Side-chain substitutions in a minibinder against a Fonsecaea nucleoside hydrolase domain

The target was an inosine/uridine-preferring nucleoside hydrolase domain-containing protein from Fonsecaea, possibly a single domain of it.

Target sequence: MGQPYQDNKGTTHARSGNRTPFAEFNIWADPESARSVFQNPLLKAKTTLIPLDVTHQAYATPEVQRMLLNGINGPTRLRTMFNELLMFFAHKYAEVFGLNEGPPLHDPLAVAVLLGNHPDAAVRINFDDNGGERWDVDVVLEGEQIGRTVITKAMNGQGVKIPRTLDITKFWQTLEECLASADKVTGYMK

Starting binder sequence: RYFSEFTYEEIEKYPKPVFDMYIISMLADQIEEYLDPDDEDVKEVVKGARKFAEQQYNKIKGL

Structure prediction before any mutation:
């Protein structure tokens, strides 16, 4: 259980708990396990759920794609391959969903939550929780809406963090710096 | 996947290495899944990316 990755893959669409076509597959496949994490009194305060309306703020636009490809020192094989993946997914998103700005980066964003409370401001990525809002999260276990999250405000400040937005510029910068670190190992050979 | 190998205390102490490890591991997996597996550049990049991820793992575990 205690995997921040699974905790961060929450894809709730609406705060009223409406079902979405992009509901988190892991919650759908094992809603009892997801519910147990969200309702565990020790874990829920350490859990952050990133809803779709936040992940849709992190589109890999052509400008972002160019920045990630070039970095400071120009393209590398790793960055070129990442750019190929981004272009592939951008085409599929535009074709299937009509999203022409580029693909949203759901999984990298969920991992970035780990940096949300980092004590060093140079590393920290701020996720805005409107002054510390916390939520009780339930998961529908049966019926047509199985896997749907139901969200109510936590009364005692103990609960799941559900950010409203994030410092998107810092997120992209952090991702670029990660690629720069990996370039030192994967090499600059083209 | 890699998150299951770390305690909460390890993640709190080393959040940036955990971030880097996870991002590059996911990228390696996506490259291997969607790009040509017979391309020597693809093979070399995947190998290097996984080596980088292992280096981050070692930092977290103090190796």
């Amino acid at each position: 259980m205690g995997q921040p990755y699974q905790d961060n893959k929450g894809t709730t669409h609406a705060r009223s708990g409406n079902r979405t076509p992009f509901a988190e597959f892991n919650i759908w496949a094992d809603p009892e396990s997801a519910r147990s994490v969200f309702q565990n009194p020790l874990l829920k305060a350490k859990t952050t759920l990133i809803p779709l309306d936040v992940t849709h703020q992190a589109y890999a636009t052509p400008e972002v794609q160019r920045m990630l490809l070039n970095g400071i020192n120009g393209p590398t094989r790793l960055r070129t391959m990442f750019n190929e993946l981004l272009m592939f997914f951008a085409h599929k998103y535009a074709e299937v969903f009509g999203l022409n700005e580029g693909p949203p980066l759901h999984d990298p964003l969920a991992v970035a939550v780990l940096l949300g409370n980092h004590p060093d401001a140079a590393v920290r990525i701020n996720f805005d929780d409107n002054g510390g809002e916390r939520w009780d999260v339930d998961v529908v276990l049966e019926g047509e809406q199985i896997g749907r999250t139901v969200i109510t405000k936590a009364m005692n400040g103990q609960g799941v963090k559900i950010p409203r937005t994030l410092d998107i510029t810092k997120f992209w910068q952090t991702l670029e710096e990660c690629l720069a670190s990996a370039d030192k190992v994967t090499g600059y050979m083209k | 996947r890699y998150f299951s190998e770390f305690t909460y205390e390890e993640i709190e102490k080393y959040p940036k290495p955990v971030f880097d490890m996870y991002i590059i591991s996911m990228l390696a997996d996506q490259i291997e899944e969607y790009l040509d597996p017979d391309d020597e550049d693809v093979k070399e990049v995947v190998k290097g990316a996984r080596k980088f991820a292992e280096q981050q793992y070692n930092k977290i575990k103090g190796l």

All structures and effects on binding were computed from a model's assessment of the interface, and none was measured.

The first trial introduced Y8D and L35M into the binder. Y8 had rested against target K46, and L35 against target M81 and L85. After these substitutions, predicted affinity was much higher, and both were kept. M35 retained its partners and D8 made no lasting contact, while binder E12 gained a backbone hydrogen bond to target H118. An acid near K46 may have been favorable, but neither substitution could be credited alone.

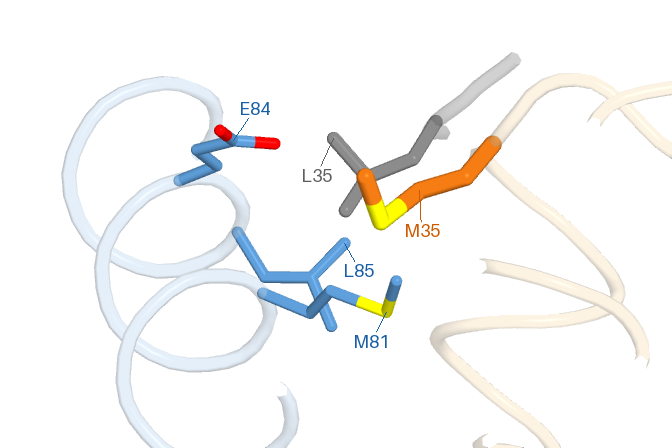
L35M near target M81, E84 and L85, with the old side chain gray, the new one orange and target residues blue. Dashes in these pictures mark polar contacts in a single prediction; the description keeps to bonds found in a majority of the models.

D20F and G48L were tried on this design. D20 had contacted target C178, and G48 had only grazed target V185 and T186. Predicted binding afterward was about the same, and neither was adopted. F20 spread across target E177, C178 and S181, and L48 reached V185 and T186, so added nonpolar contact was apparently not enough.

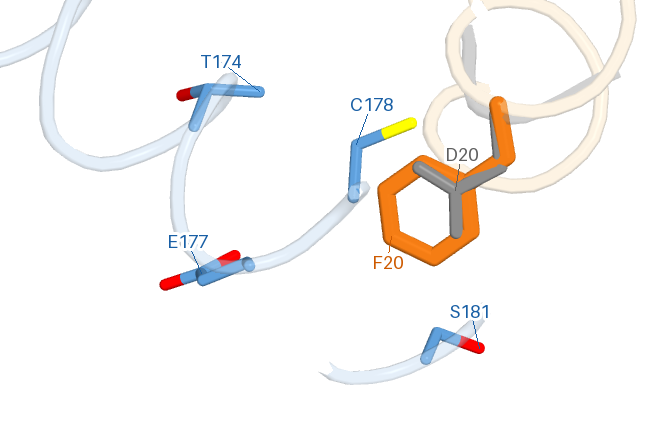
D20F near target T174, E177, C178 and S181.

The next trial combined Y22I and L27V. Y22 had lain against target V111 and L114, and L27 against target L78 and F82. Upon substitution, the complex was predicted to form far less readily, and the pair was discarded. I22 kept only V111, and V27 only F82. These shorter, beta-branched residues may have filled the interface poorly or suited their helix less well.

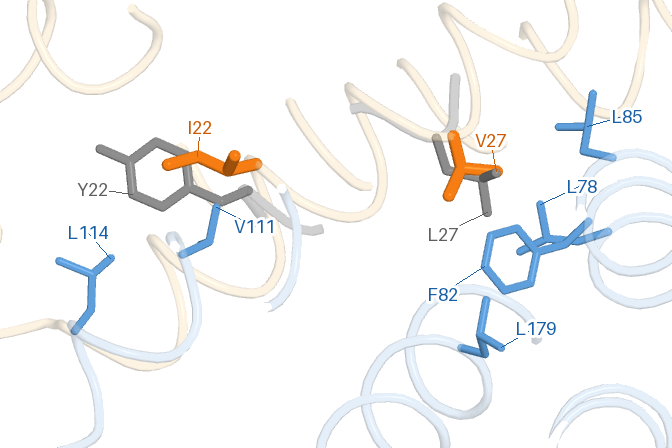
L27V and Y22I near target L78, F82, V111 and L114.

R1F was paired with A49L. R1 had lacked a stable partner, and A49 had just brushed target T186. The model suggested that these substitutions left affinity higher than before, and both joined the best design so far. F1 met target A110, and L49 reached target L78 and T186. Either could have helped by burying nonpolar surface.

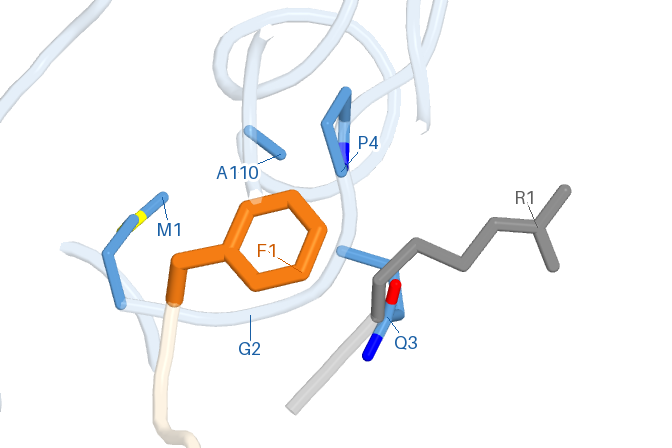
R1F near target P4 and A110, with the old binder laid onto the new pose.

F19H and V45D followed. F19 had nestled among target V111, A112, L115, T174, L175 and C178, and V45 had touched target R77, L78 and M81. Compared with the best design so far, they produced looser predicted binding and were dropped. The binder shifted, H19 kept only L115, and D45 lay against target M81 and L85. Polar groups were probably costly in these largely hydrophobic surroundings.

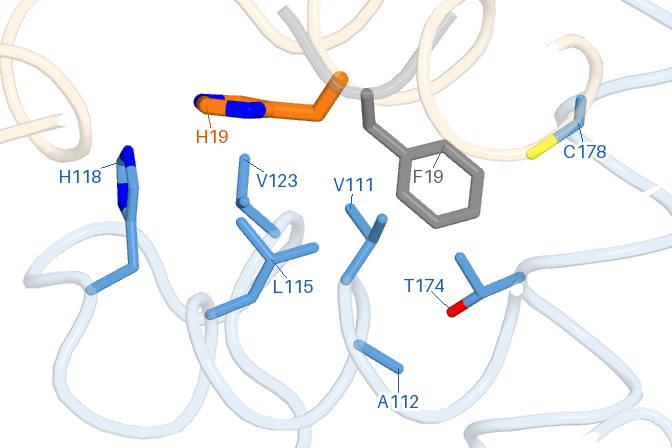
F19H near target V111, A112, L115, T174 and C178.

E33D was tested with M35F. E33 had no persistent target contact, whereas M35 had rested on target M81 and L85. In their presence, predicted binding appeared essentially unaffected, and neither was kept. D33 remained unengaged, and F35 touched target M81 and E84, suggesting that this loop position tolerated another large nonpolar residue.

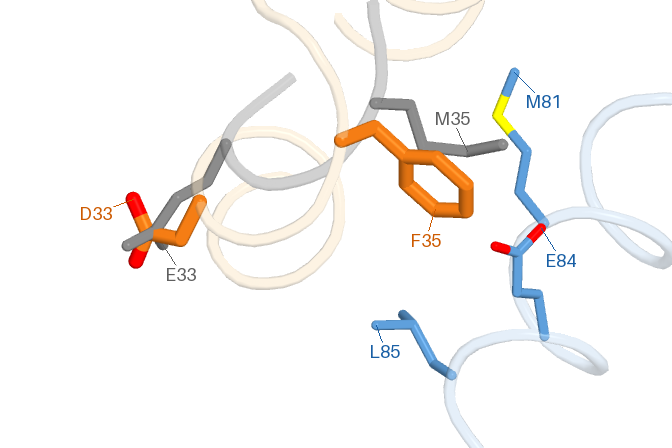
M35F and E33D, with target M81, E84 and L85.

Another trial made D20E and M26L. D20 had touched target C178, and M26 target D107 and V111. After these substitutions, computed affinity was about the same, and the design stayed as it was. E20 added a hydrogen bond to target S181, while L26 lost V111. These small changes may have canceled or simply mattered little.

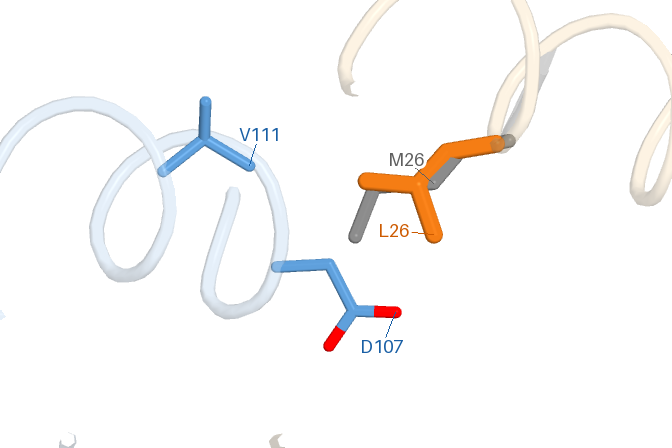
M26L near target D107 and V111.

F1Y and M26W came next. F1 had contacted target A110, and M26 target D107 and V111. Predicted binding afterward was much weaker, and both were rejected. Y1 only skimmed D107 and A110, while W26 reached target F82 and P108 and hydrogen-bonded to D107. The bulky indole or the added hydroxyl may have been unfavorable despite the new contacts.

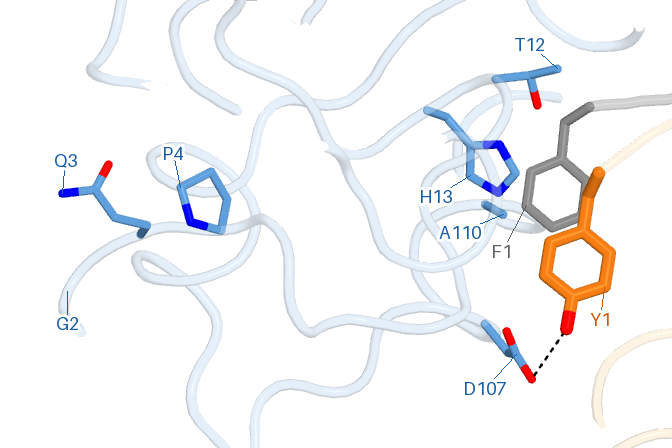
F1Y near target P4, D107 and A110.

F19L was combined with F52Y. F19 had occupied the patch around target V111, L115 and C178, and F52 had covered target S181, A182 and V185. Upon substitution, the modeled complex formed about as readily, and neither was retained. L19 held V111, L115 and target T174, and Y52 held S181 and V185. Leucine seemed to preserve enough hydrophobic contact in this design.

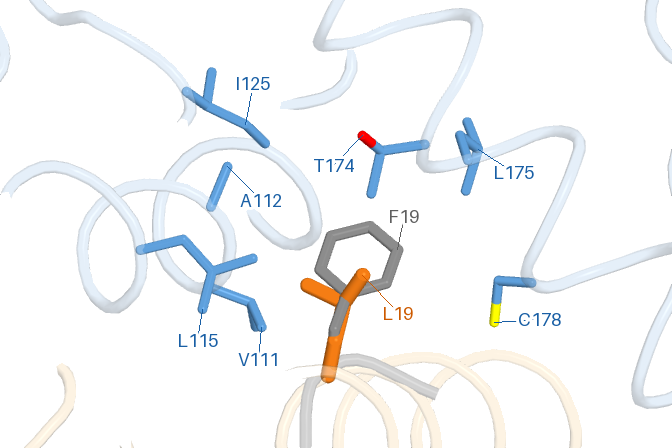
F19L near target V111, A112, L115, T174 and C178.

The following trial paired the reversion F1R with M35F. F1 had touched target A110, and M35 target M81 and L85. The model suggested that affinity was lower than before, and the pair was set aside. R1 found no lasting partner, whereas F35 kept both contacts and added target E84. Because M35F had been tolerated earlier, arginine at position 1 was the likelier cause.

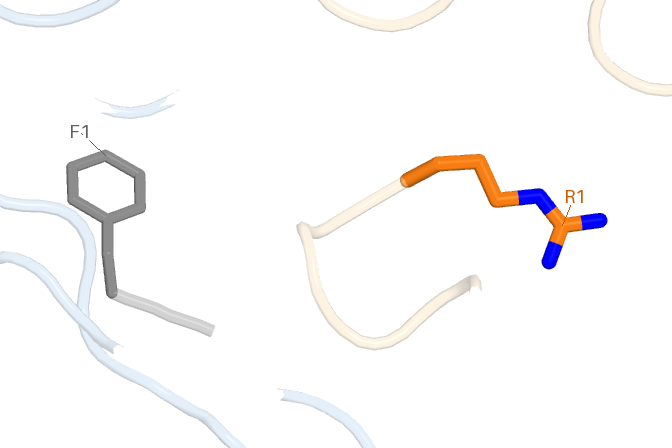
F1R, with the old binder laid onto the new pose and no target residue close enough to draw.

F1L was tried with K51Q. F1 had lain against target A110, and K51 against target V185. Relative to the best design so far, they produced roughly equivalent predicted binding and were not adopted. Q51 kept V185, and L1 only brushed target A23 and E24. Nonpolar character at position 1 may therefore have mattered more than the A110 contact itself.

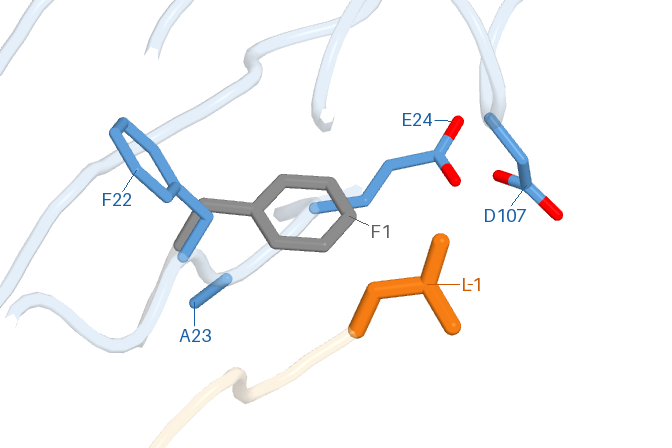
F1L near target F22, A23, E24 and D107.

F1Y and F52Y were then made together. F1 had contacted target A110, and F52 target S181, A182 and V185. In their presence, predicted binding appeared greatly diminished, and neither was kept. Y52 retained all these partners, and Y1 met target P4 and Y5 and hydrogen-bonded to target D107. The contacts did not explain the loss, but F1Y was the likelier cause, having now accompanied a large drop with different companions.

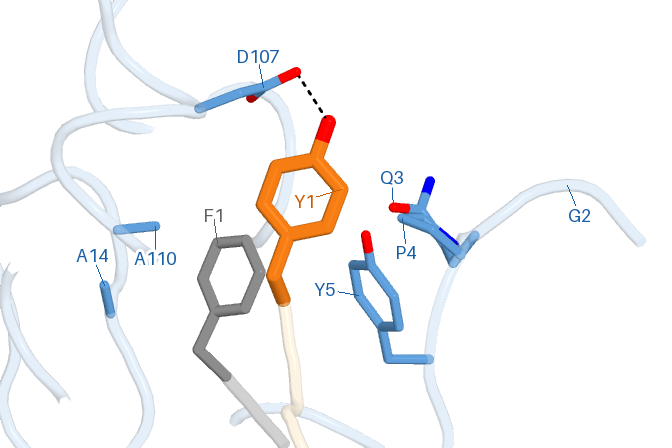
F1Y near target P4, Y5, D107 and A110.

Y22R was combined with F52I. Y22 had touched target V111 and L114, and F52 target S181, A182 and V185. After these substitutions, predicted affinity was higher, and both were carried forward. R22 kept V111, and I52 kept A182 and V185. The binder shifted, bringing its K16 against target L115 and V123 and its V18 against L114, while F1 left target A110. This repositioning may have helped, although the substitutions were not tested separately.

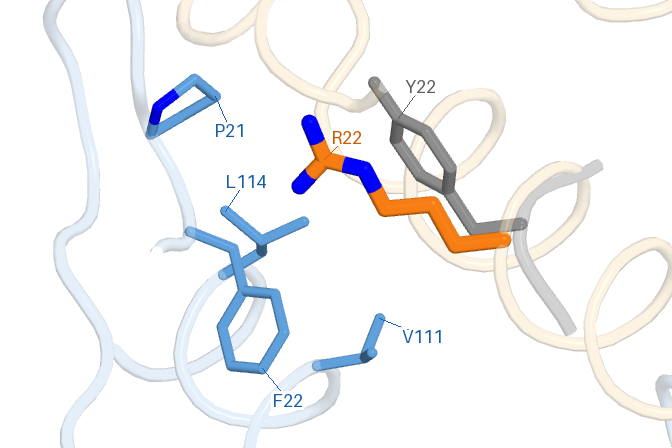
Y22R near target P21, F22, V111 and L114.

T7P and F19L were applied to that design. T7 had no regular target contact, and F19 had sat among target V111, A112, L115 and T174. Predicted binding afterward was much weaker, and both were discarded. P7 made no lasting contact either, and L19 kept only L115 and T174. The binder moved, breaking a salt bridge that had formed between its D8 and target K46. Since F19L had been tolerated before, proline may have distorted the loop, or the altered pose may have depended more on phenylalanine.

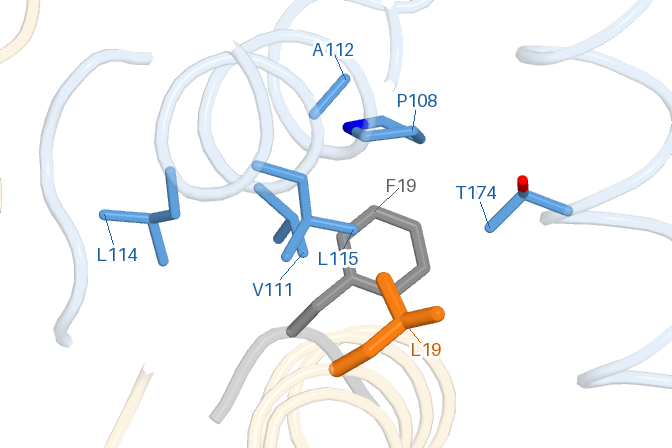
F19L near target V111, A112, L115 and T174.

D8E was paired with L49K. D8 had formed the salt bridge with target K46, and L49 had contacted target L78 and T186. Upon substitution, the complex was predicted to form far less readily, and the pair was rejected. The pose changed, but E8 preserved the bridge, and K49 hydrogen-bonded to T186 and the backbone of target A182. These bonds may not have repaid the cost of placing a charge beside L78.

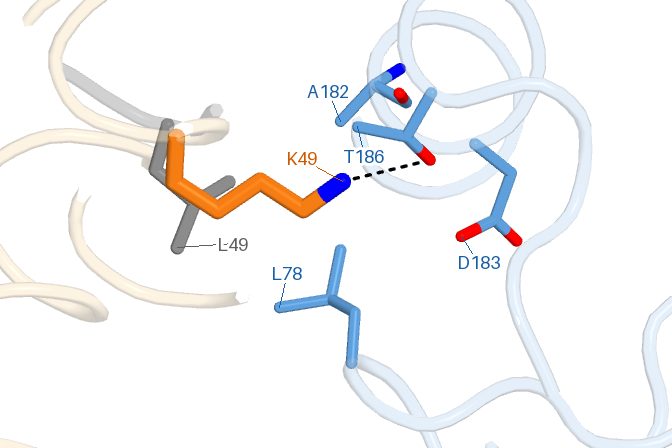
L49K near target L78, A182, D183 and T186.

F6H was tested with G48R. F6 had no consistent target partner, and G48 had grazed target V185 and T186. The model suggested that affinity was lower than before, and neither was retained. H6 stayed unengaged and R48 lay against V185 and T186, but the binder shifted and its E44 lost a salt bridge to target R77. As leucine had been tolerated at position 48, arginine's charge or the loss of F6 seemed a likelier cause than bulk alone.

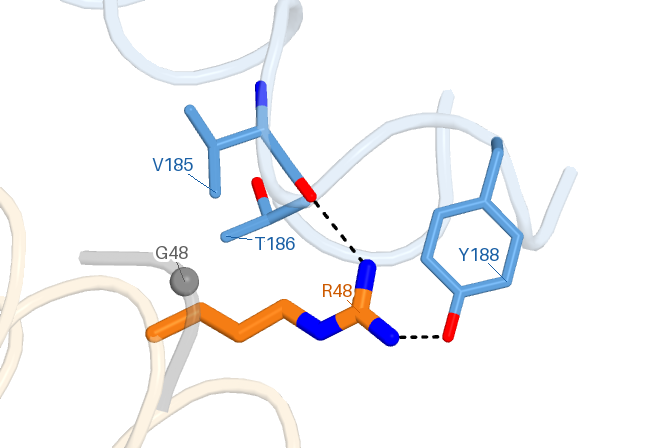
G48R near target V185, T186 and Y188.

The best design overall carried R1F, Y8D, Y22R, L35M, A49L and F52I. Its interface was modeled with confidence, and its predicted binding was far stronger than at the start.

Final binder sequence: FYFSEFTDEEIEKYPKPVFDMRIISMLADQIEEYMDPDDEDVKEVVKGLRKIAEQQYNKIKGL

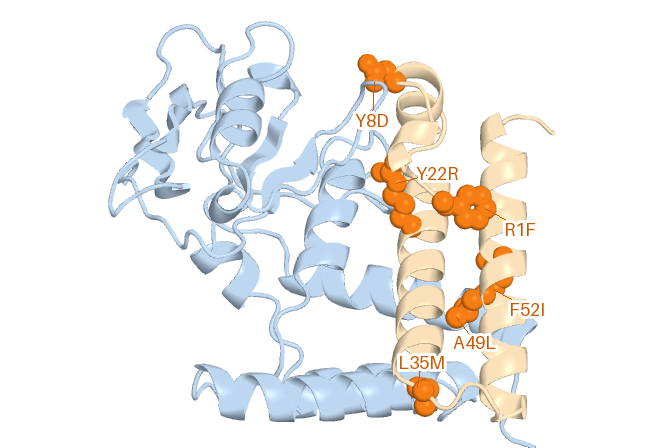
The final complex, with the target pale blue, the binder pale orange and side chains differing from the start as orange spheres.

The predictions favored a hydrophobic binder face with charges at its margins. Binder F19 and I23 covered the target patch spanning P108, V111, L115 and C178, while L27, I31, Y34 and M35 covered the target helix from M81 to F89. Binder V45, L49 and I52 supplied aliphatic side chains against target L78, A182, V185 and T186. Acidic residues at binder positions 8, 41 and 44 paired with target K46 and R77. Phenylalanine or leucine suited binder position 1, and arginine was accommodated at 22.

With the caution that substitutions were always made in pairs, the predictions argued against tyrosine or arginine at binder position 1, polar or charged residues at 19, 45 and 49, and shortening 22 and 27 together to beta-branched residues. Proline at 7, tryptophan at 26, and histidine at 6 with arginine at 48 were also suspect. Extra contacts or hydrogen bonds alone did not reliably improve predicted binding.